# Substitutions in a minibinder against a DUF3108 domain-containing protein

The target is a DUF3108 domain-containing protein from an unclassified Pseudorhodobacter. Its binding site is formed mostly by strands and loops, which present aromatic, aliphatic and charged side chains.

Target sequence: MLERAALLLVLAASPAAAEQSYTVFLGGHQLGTLRYDPGATTELRSTFDGTPLGVFDGGYAGRSRQTGGQAARYEGKSSAKRKSRAVEIATDRAGQVVEVTITPERDRTALSNVAEVPKGVLNPVAGFGRLVSGSTCPEAFKLYDGRRVIAVSPGKSSIDGTVTTCWMDYRVILGPGHLSPLYIKSIDIKMVFDSSKAKTGPQEFTLRSGVFEVAFRRD

The starting binder has 69 residues, in three helices and a short tail: DRRRERRRIMRDILRDIRRRYLEFLRRRDDREDRRIDLFYRLFRKDPEKGVRRYLKYVFEIYQYFFEDP

Backbone model:
């Protein structure tokens, strides 16, 4: 019995984690950009600096490096107008936050004391990754930014052909709740996934509070 | 010139905001707080001031998502 000995070496390359790039919109107007770059050190950067009136410039840059188990180190920098803040968070292998450094010192809250922080929270970069790394509605998680704990949870969802739409609730549950005259108690996050597209992650997500919204559309 | 471009952008944003406001009113479940009515009146009186305030609140939603100012 003669078998064909032609062995085809199929080199299966694992798909590399892909960078995601978005443009920030208010209706048809570009307000900024967002880039999510997963890897050994995952980076998240966003700018809000294209406003048509030349006002309200700001941005965010964060990094998360996983170091074994649930252990991770996070650095975040944010700016708005005349303010800036730098945050560093260390999480141990068991998912406990063990160090928080905030500059300037006055920006610390009661939740900047590690004893007050629940186990198993994600840093902001890891939390963003939880939102955008899958192909469908994310499961619930808690996010910690060095000053507050945010519960992120799924609400309504719908499927229409290849398109899945998810509405997530994004709500501060511990620490300073929110700000401004809007009295924002939570944000809705509308996420749109399309399984017919080759790109991983949402095609769009929109932050909403009432009639106020900002959209992030995949480039 | 910059002034002409600015006025065009202002009109476009105001038109979009007005559309969203009318859509919001149509939903009927909104015993909407007085803040939305205030923004609509501002847009009529002083469109530039109205748009600036709308952009301020959009920026605050962005900040709420990325950091607590």
């Amino acid at each position: 019995m003669l078998e064909r000995a032609a062995l085809l070496l199929v080199l299966a390359a694992s798909p590399a984690a892909a960078e995601q790039s978005y443009t920030v919109f208010l209706g048809g107007h570009q307000l900024g950009t967002l880039r999510y770059d997963p890897g050994a050190t995952t980076e998240l950067r966003s700018t809000f600096d294209g406003t048509p009136l030349g006002v309200f410039d700001g941005g965010y840059a964060g990094r998360s490096r996983q170091t074994g188990g649930q252990a991770a180190r996070y650095e975040g920098k944010s700016s708005a107008k005349r303010k800036s803040r730098a945050v560093e968070i260390a999480t141990d292998r068991a998912g406990q936050v063990v160090e928080v450094t905030i500059t300037p010192e006055r920006d610390r809250t009661a939740l900047s004391n590690v004893a007050e922080v629940p186990k198993g929270v994600l840093n902001p970069v890891a939390g963003f990754g939880r939102l955008v790394s899958g192909s469908t509605c994310p499961e619930a998680f808690k996010l910690y930014d060095g000053r507050r704990v945010i519960a992120v949870s799924p609400g309504k969802s719908s499927i229409d052909g290849t398109v899945t739409t998810c509405w997530m609730d994004y709500r501060v549950i511990l620490g300073p709740g929110h700000l401004s005259p809007l009295y924002i108690k939570s944000i809705d996050i509308k996420m749109v996934f399309d399984s017919s597209k080759a790109k991983t992650g949402p095609q769009e997500f929109t932050l909403r509070s009432g009639v106020f919204e900002v959209a992030f559309r995949r480039d | 010139d910059r002034r002409r471009e600015r006025r065009r952008i202002m009109r476009d944003i105001l038109r979009d905001i007005r559309r969203r406001y009318l859509e919001f009113l149509r939903r009927r479940d909104d015993r909407e707080d007085r803040r939305i009515d205030l923004f609509y009146r501002l847009f009529r009186k002083d469109p530039e001031k109205g748009v600036r305030r709308y952009l301020k609140y959009v920026f605050e939603i962005y900040q709420y998502f990325f950091e607590d100012p």

Every structure and binding outcome here comes from a model, not from a measurement.

## Round 1: L55I

Binder Leu55, in the third helix, rests against target Pro52, Leu53 and Phe56. What L55I does, basically, is leave predicted binding as it was. Isoleucine keeps the contact with target Phe56 and trades the others for Thr51, suggesting that either shape suits this patch.

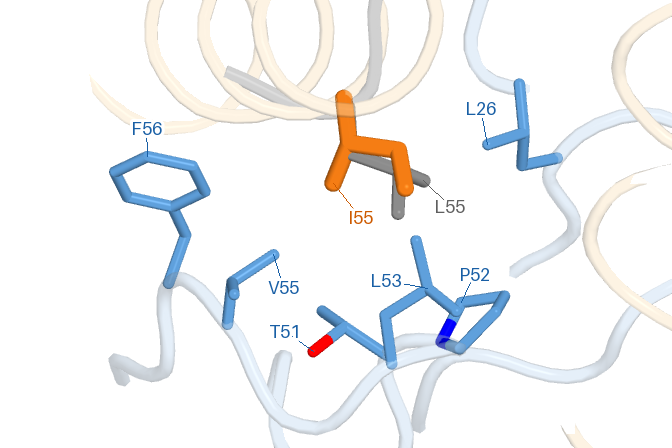
L55I near target Thr51, Pro52, Leu53 and Phe56, with the old side chain gray, the new one orange and target residues blue. Only one of the repeated predictions is pictured each time, with dashes for its possible hydrogen bonds; the text follows the consensus of the predictions, so the two can differ.

## Round 2: R52G, E60H and F66Q

In the third helix, binder Arg52 touches target Leu53, and binder Glu60 grazes target Ser180 and Pro181. Binder Phe66 sits among target Leu34, Ser46, Tyr60 and Phe216.

For this variant, predicted affinity falls far below that of the best design so far. The model cannot place the binder with confidence. Polar glutamine may suit the largely hydrophobic pocket poorly, and glycine may weaken the helix, but the effects cannot be separated.

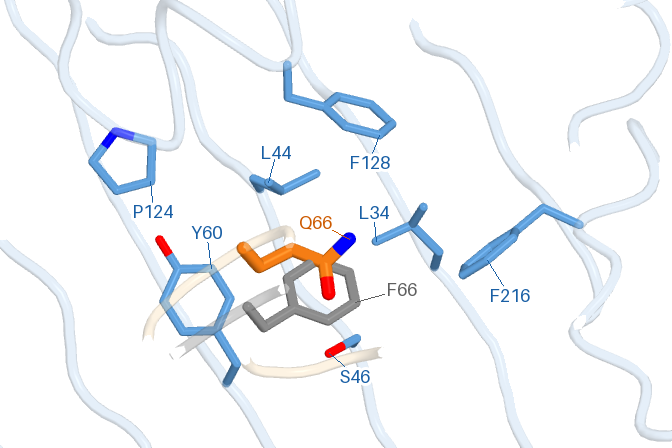
F66Q beside target Leu34, Ser46, Tyr60 and Phe216.

## Round 3: M10V, K56L and P69I

Binder Met10, Lys56 and Pro69 touch target Leu53, Phe56 and Leu179, respectively. The binder is altered at all three, and its modelled grip stays about as it was. Binder Val10 keeps the same partner, Leu56 shifts to target Val55, and Ile69 meets target Ser78, Ser79, Ala80 and Lys83. The contacts seem merely to be redistributed.

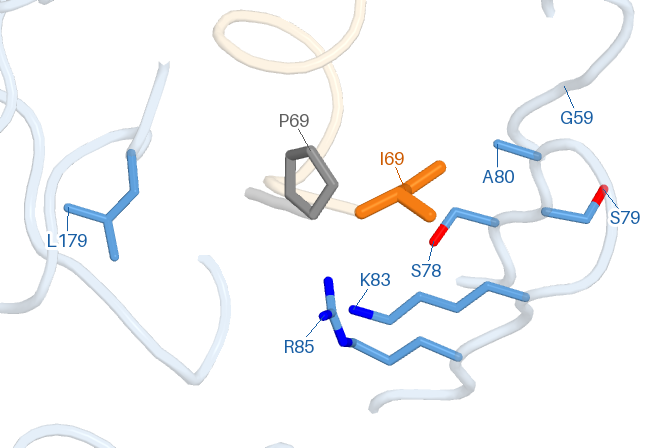
P69I with target Ser78, Ala80, Lys83 and Leu179.

## Round 4: D68L

Binder Asp68, in the tail, forms a salt bridge with target Arg147, touches Arg148, and hydrogen-bonds through its backbone to Arg85 and Arg147. The D68L variant is predicted to be a better binder, and becomes the best design so far.

Leucine lies instead against target Gly58 and Ala80, while binder Tyr62 gains a hydrogen bond to the backbone of target Thr47. The benefit may come more from removing aspartate, whose short side chain could constrain the tail, than from leucine itself.

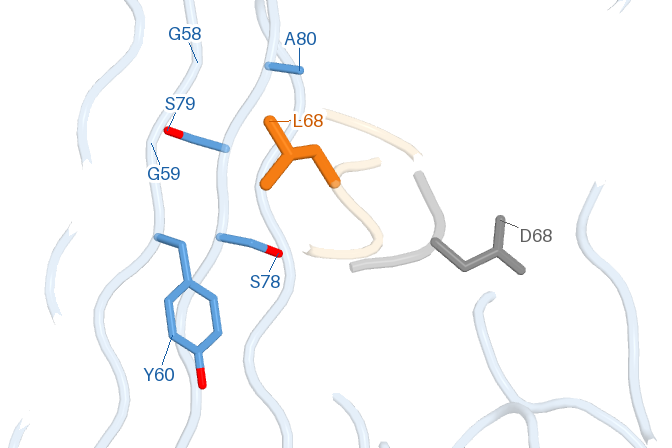
D68L near target Gly58 and Ala80, with the old binder laid onto the new pose.

## Round 5: L55I

In the design carrying D68L, binder Leu55 still touches target Pro52, Leu53 and Phe56. Under L55I, the computed interaction is essentially unaffected. Isoleucine keeps these partners and adds target Thr51, apparently to no advantage.

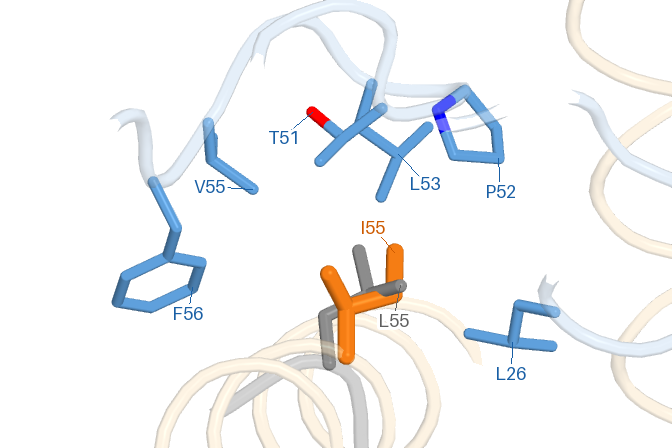
L55I with target Thr51, Pro52, Leu53 and Phe56.

## Round 6: D16Y, R20K and E67S

In the first helix, binder Asp16 only brushes target Leu26, while binder Arg20 pairs with target Glu213 and hydrogen-bonds to the Val211 backbone. In the tail, binder Glu67 forms salt bridges with target Arg85 and Arg147 but lies near the negative Asp145.

What these substitutions do is boost predicted binding, and all three are carried forward. Binder Tyr16 covers target Leu26 and Gly27, Lys20 keeps the salt bridge, and Ser67 hydrogen-bonds to target Asp145. Added aromatic packing and relief of charge repulsion are both plausible causes, though neither is tested alone.

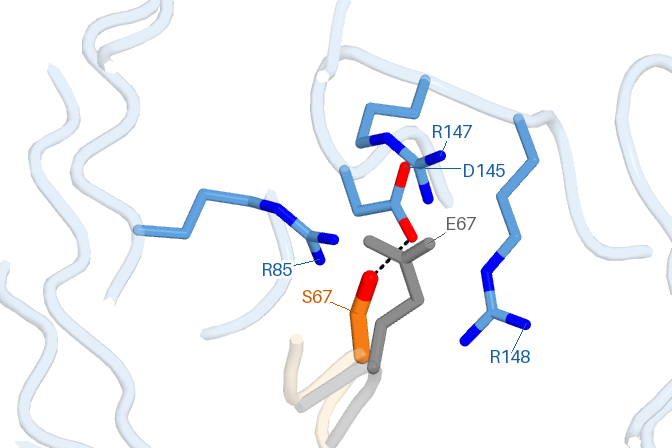
E67S among target Arg85, Asp145, Arg147 and Arg148.

## Round 7: L68E

Binder Leu68 lies against target Gly58 and Ala80. For the L68E variant, predicted affinity stays level with the best design so far. Glutamate forms a salt bridge with target Arg148 and a backbone hydrogen bond to Arg85, while binder Pro69 loses some packing. The tail seems to have comparable alternative arrangements, and negative charge alone cannot explain aspartate's poorer showing.

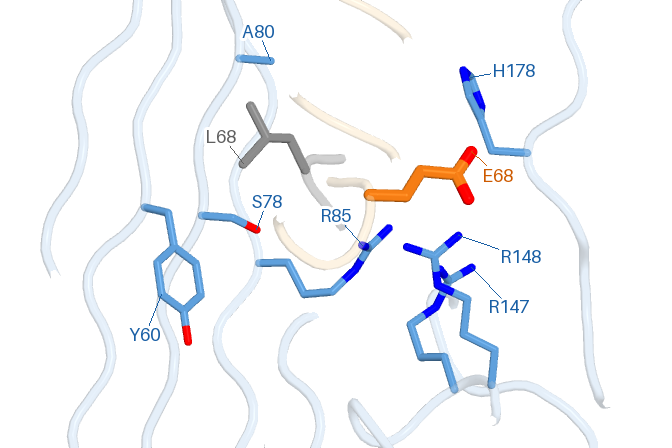
L68E near target Ala80, Arg85 and Arg148.

## Round 8: E32N

Binder Glu32, in the loop before the second helix, has no lasting contact with the target. With E32N, the modelled grip tightens, and the substitution is kept. Asparagine makes no lasting contact either, so the contacts do not explain the gain. An effect on loop shape or overall charge is possible.

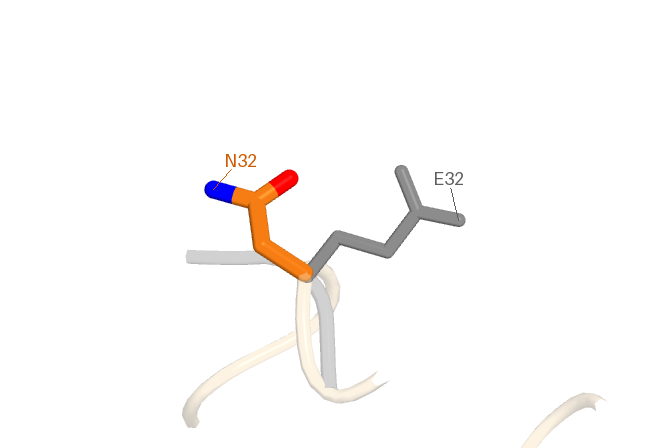
E32N, with no target residue close enough to be drawn.

## Round 9: F59A

Binder Phe59, in the third helix, spreads across target Phe48, Phe56, Asp57, Gly58 and Ala80. The F59A variant is predicted to bind about as well as the best design so far. Alanine still touches both target phenylalanines, and binder Gln63 now reaches target Phe56. Despite its broad footprint, the ring appears dispensable.

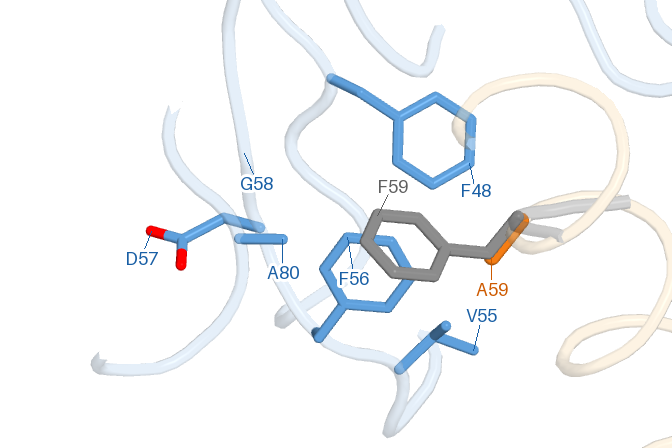
F59A beside target Phe48, Phe56, Asp57, Gly58 and Ala80.

## Round 10: L55I

Binder Leu55 now contacts target Leu26, Leu53 and Val55. Under L55I, the computed interaction is again little changed. Isoleucine touches the same residues, consistent with a patch that accepts either isomer.

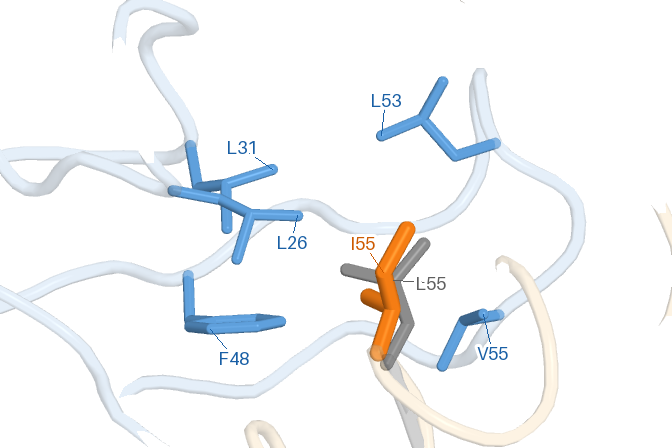
L55I with target Leu26, Leu53 and Val55.

## Round 11: D29E

Binder Asp29, in the loop after the first helix, makes no persistent target contact. D29E leaves predicted binding much as it was. The longer glutamate just reaches target Lys156, probably too fleetingly to matter.

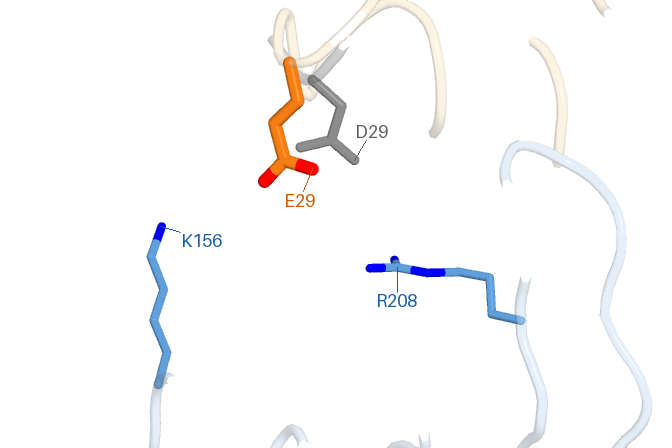
D29E with target Lys156 and Arg208.

## Round 12: L68H

This substitution replaces binder Leu68, which touches target Gly58 and Ala80. For the L68H variant, predicted affinity holds steady. Histidine gives up that packing, and its backbone hydrogen-bonds to target Arg85. Quite different side chains evidently serve here.

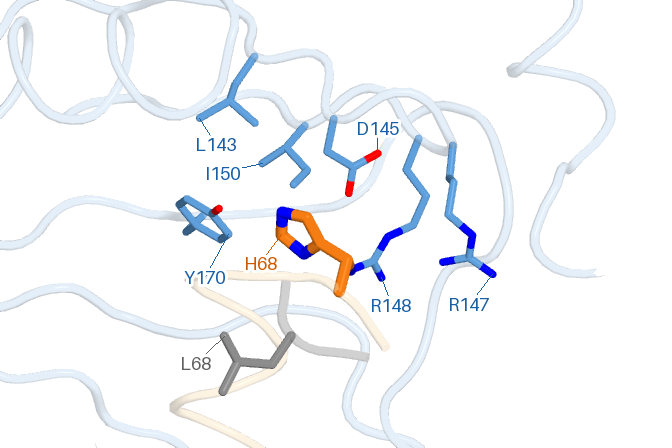
L68H near target Asp145, Arg147 and Arg148, with the old binder laid onto the new pose.

## Round 13: I36R

Binder Ile36, in the second helix, nestles against target Val211 and Phe212. With I36R, the modelled grip loosens. Arginine finds no stable partner, probably because a long, charged side chain is a poor match for this nonpolar loop surface.

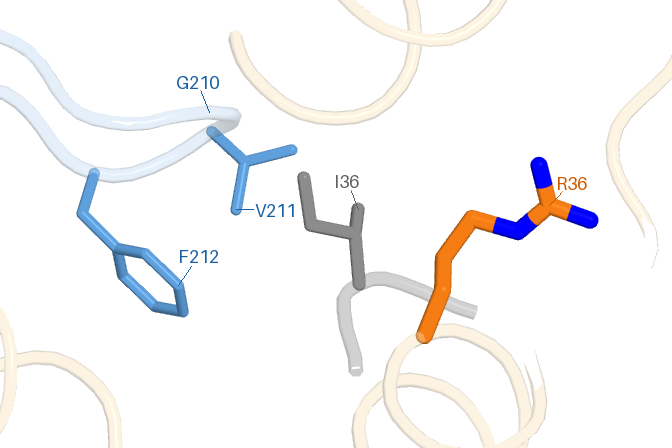
I36R beside target Gly210, Val211 and Phe212.

## Round 14: P69A

Binder Pro69, the last residue, contacts target Ser78, Ser79, Lys83, Ser84 and Arg85. The P69A variant is expected to bind about as well as the best design so far. Alanine's backbone hydrogen-bonds to target Arg85 and Arg147, which may offset the lost packing.

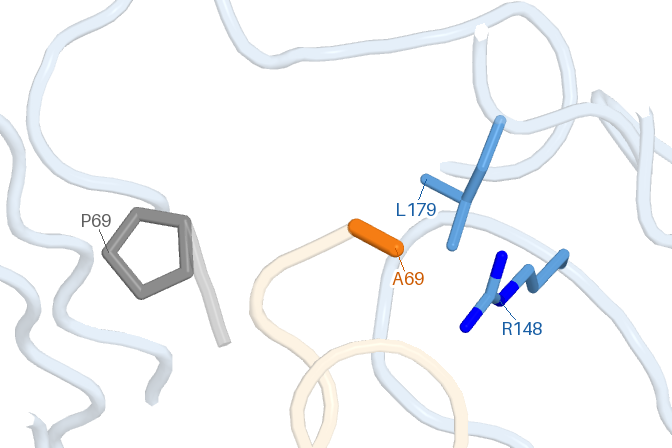
P69A near target Arg148 and Leu179, with the old binder laid onto the new pose.

## Round 15: F66S

Binder Phe66 occupies the pocket formed by target Leu34, Ser46, Tyr60 and Phe216. Under F66S, interaction with the target is predicted to be strongly disfavored. Serine holds no lasting contact, and binder Ile13, Leu55 and Val58 also lose packing. The ring likely anchors the third helix, which would also account for the result with glutamine in round 2.

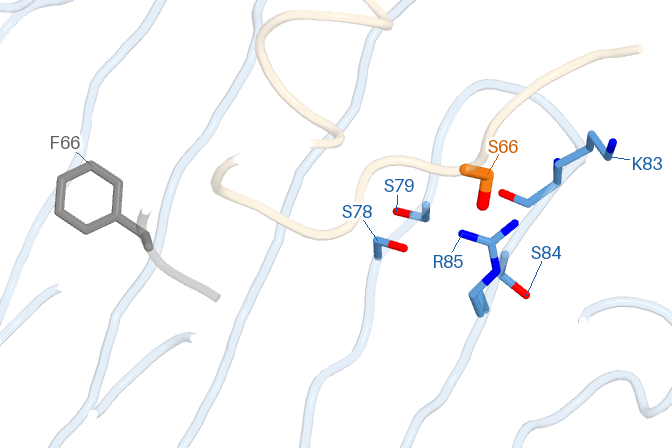
F66S near target Ser78, Lys83 and Arg85, with the old binder laid onto the new pose.

## Round 16: K20G, F59L and P69D

Binder Lys20 pairs with target Glu213, binder Phe59 covers target Phe48 and Phe56 through Gly58, and binder Pro69 lies near target Ser78 and Arg85. What these substitutions do together is reduce predicted binding.

Binder Gly20 loses the salt bridge, Leu59 still touches both target phenylalanines, and Asp69 pairs with target Arg148. Since positions 59 and 69 tolerate alanine, suspicion falls on the glycine, which may also destabilize its helix, but its effect is not isolated.

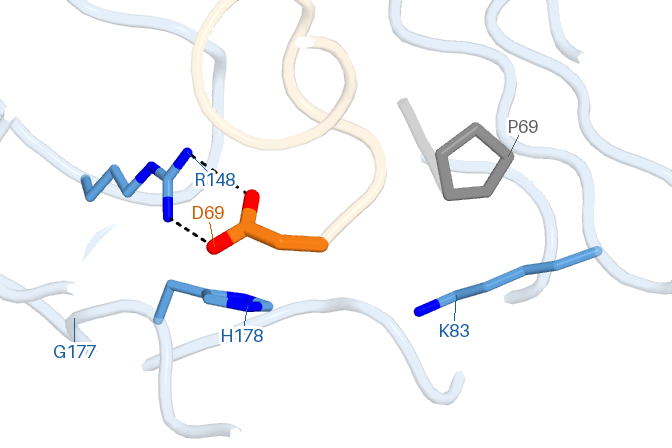
P69D near target Lys83 and Arg148, with the old binder laid onto the new pose.

## The resulting design

The best design overall comes from round 8 and carries D16Y, R20K, E32N, E67S and D68L. It is predicted to bind far better than the starting design, with a confidently modelled interface.

Final sequence: DRRRERRRIMRDILRYIRRKYLEFLRRRDDRNDRRIDLFYRLFRKDPEKGVRRYLKYVFEIYQYFFSLP

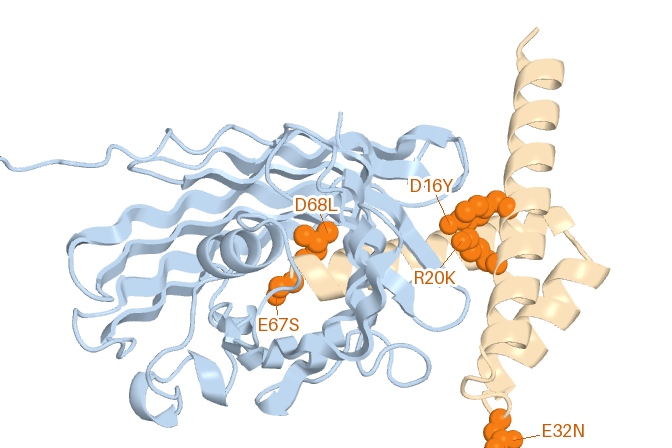
The final complex, with the target pale blue, the binder pale orange and side chains that differ from the start as orange spheres.

## What this target wants from a binder

The predictions most clearly favor a large hydrophobic side chain such as phenylalanine at binder position 66, and a nonpolar one at 36 against target Val211 and Phe212. Small polar residues at 66 and arginine at 36 are disfavored.

The third helix carries much of the modelled interface. Binder Tyr54, Tyr62 and Tyr64 combine aromatic packing with hydrogen bonds to the target backbone, while binder Ile61 and Phe65 meet target Ile187 and Leu207. None of these is substituted, so their importance is inferred from contacts alone.

As a group, the predictions favor binder Tyr16 over target Leu26, binder Lys20 opposite target Glu213, and binder Ser67 beside target Asp145. They also favor asparagine at binder position 32, for unclear reasons. Binder positions 29, 55, 59 and 69 tolerate the single substitutions tried, and 68 accepts leucine, glutamate or histidine. Aspartate at 68 is best avoided, and possibly glycine at 20.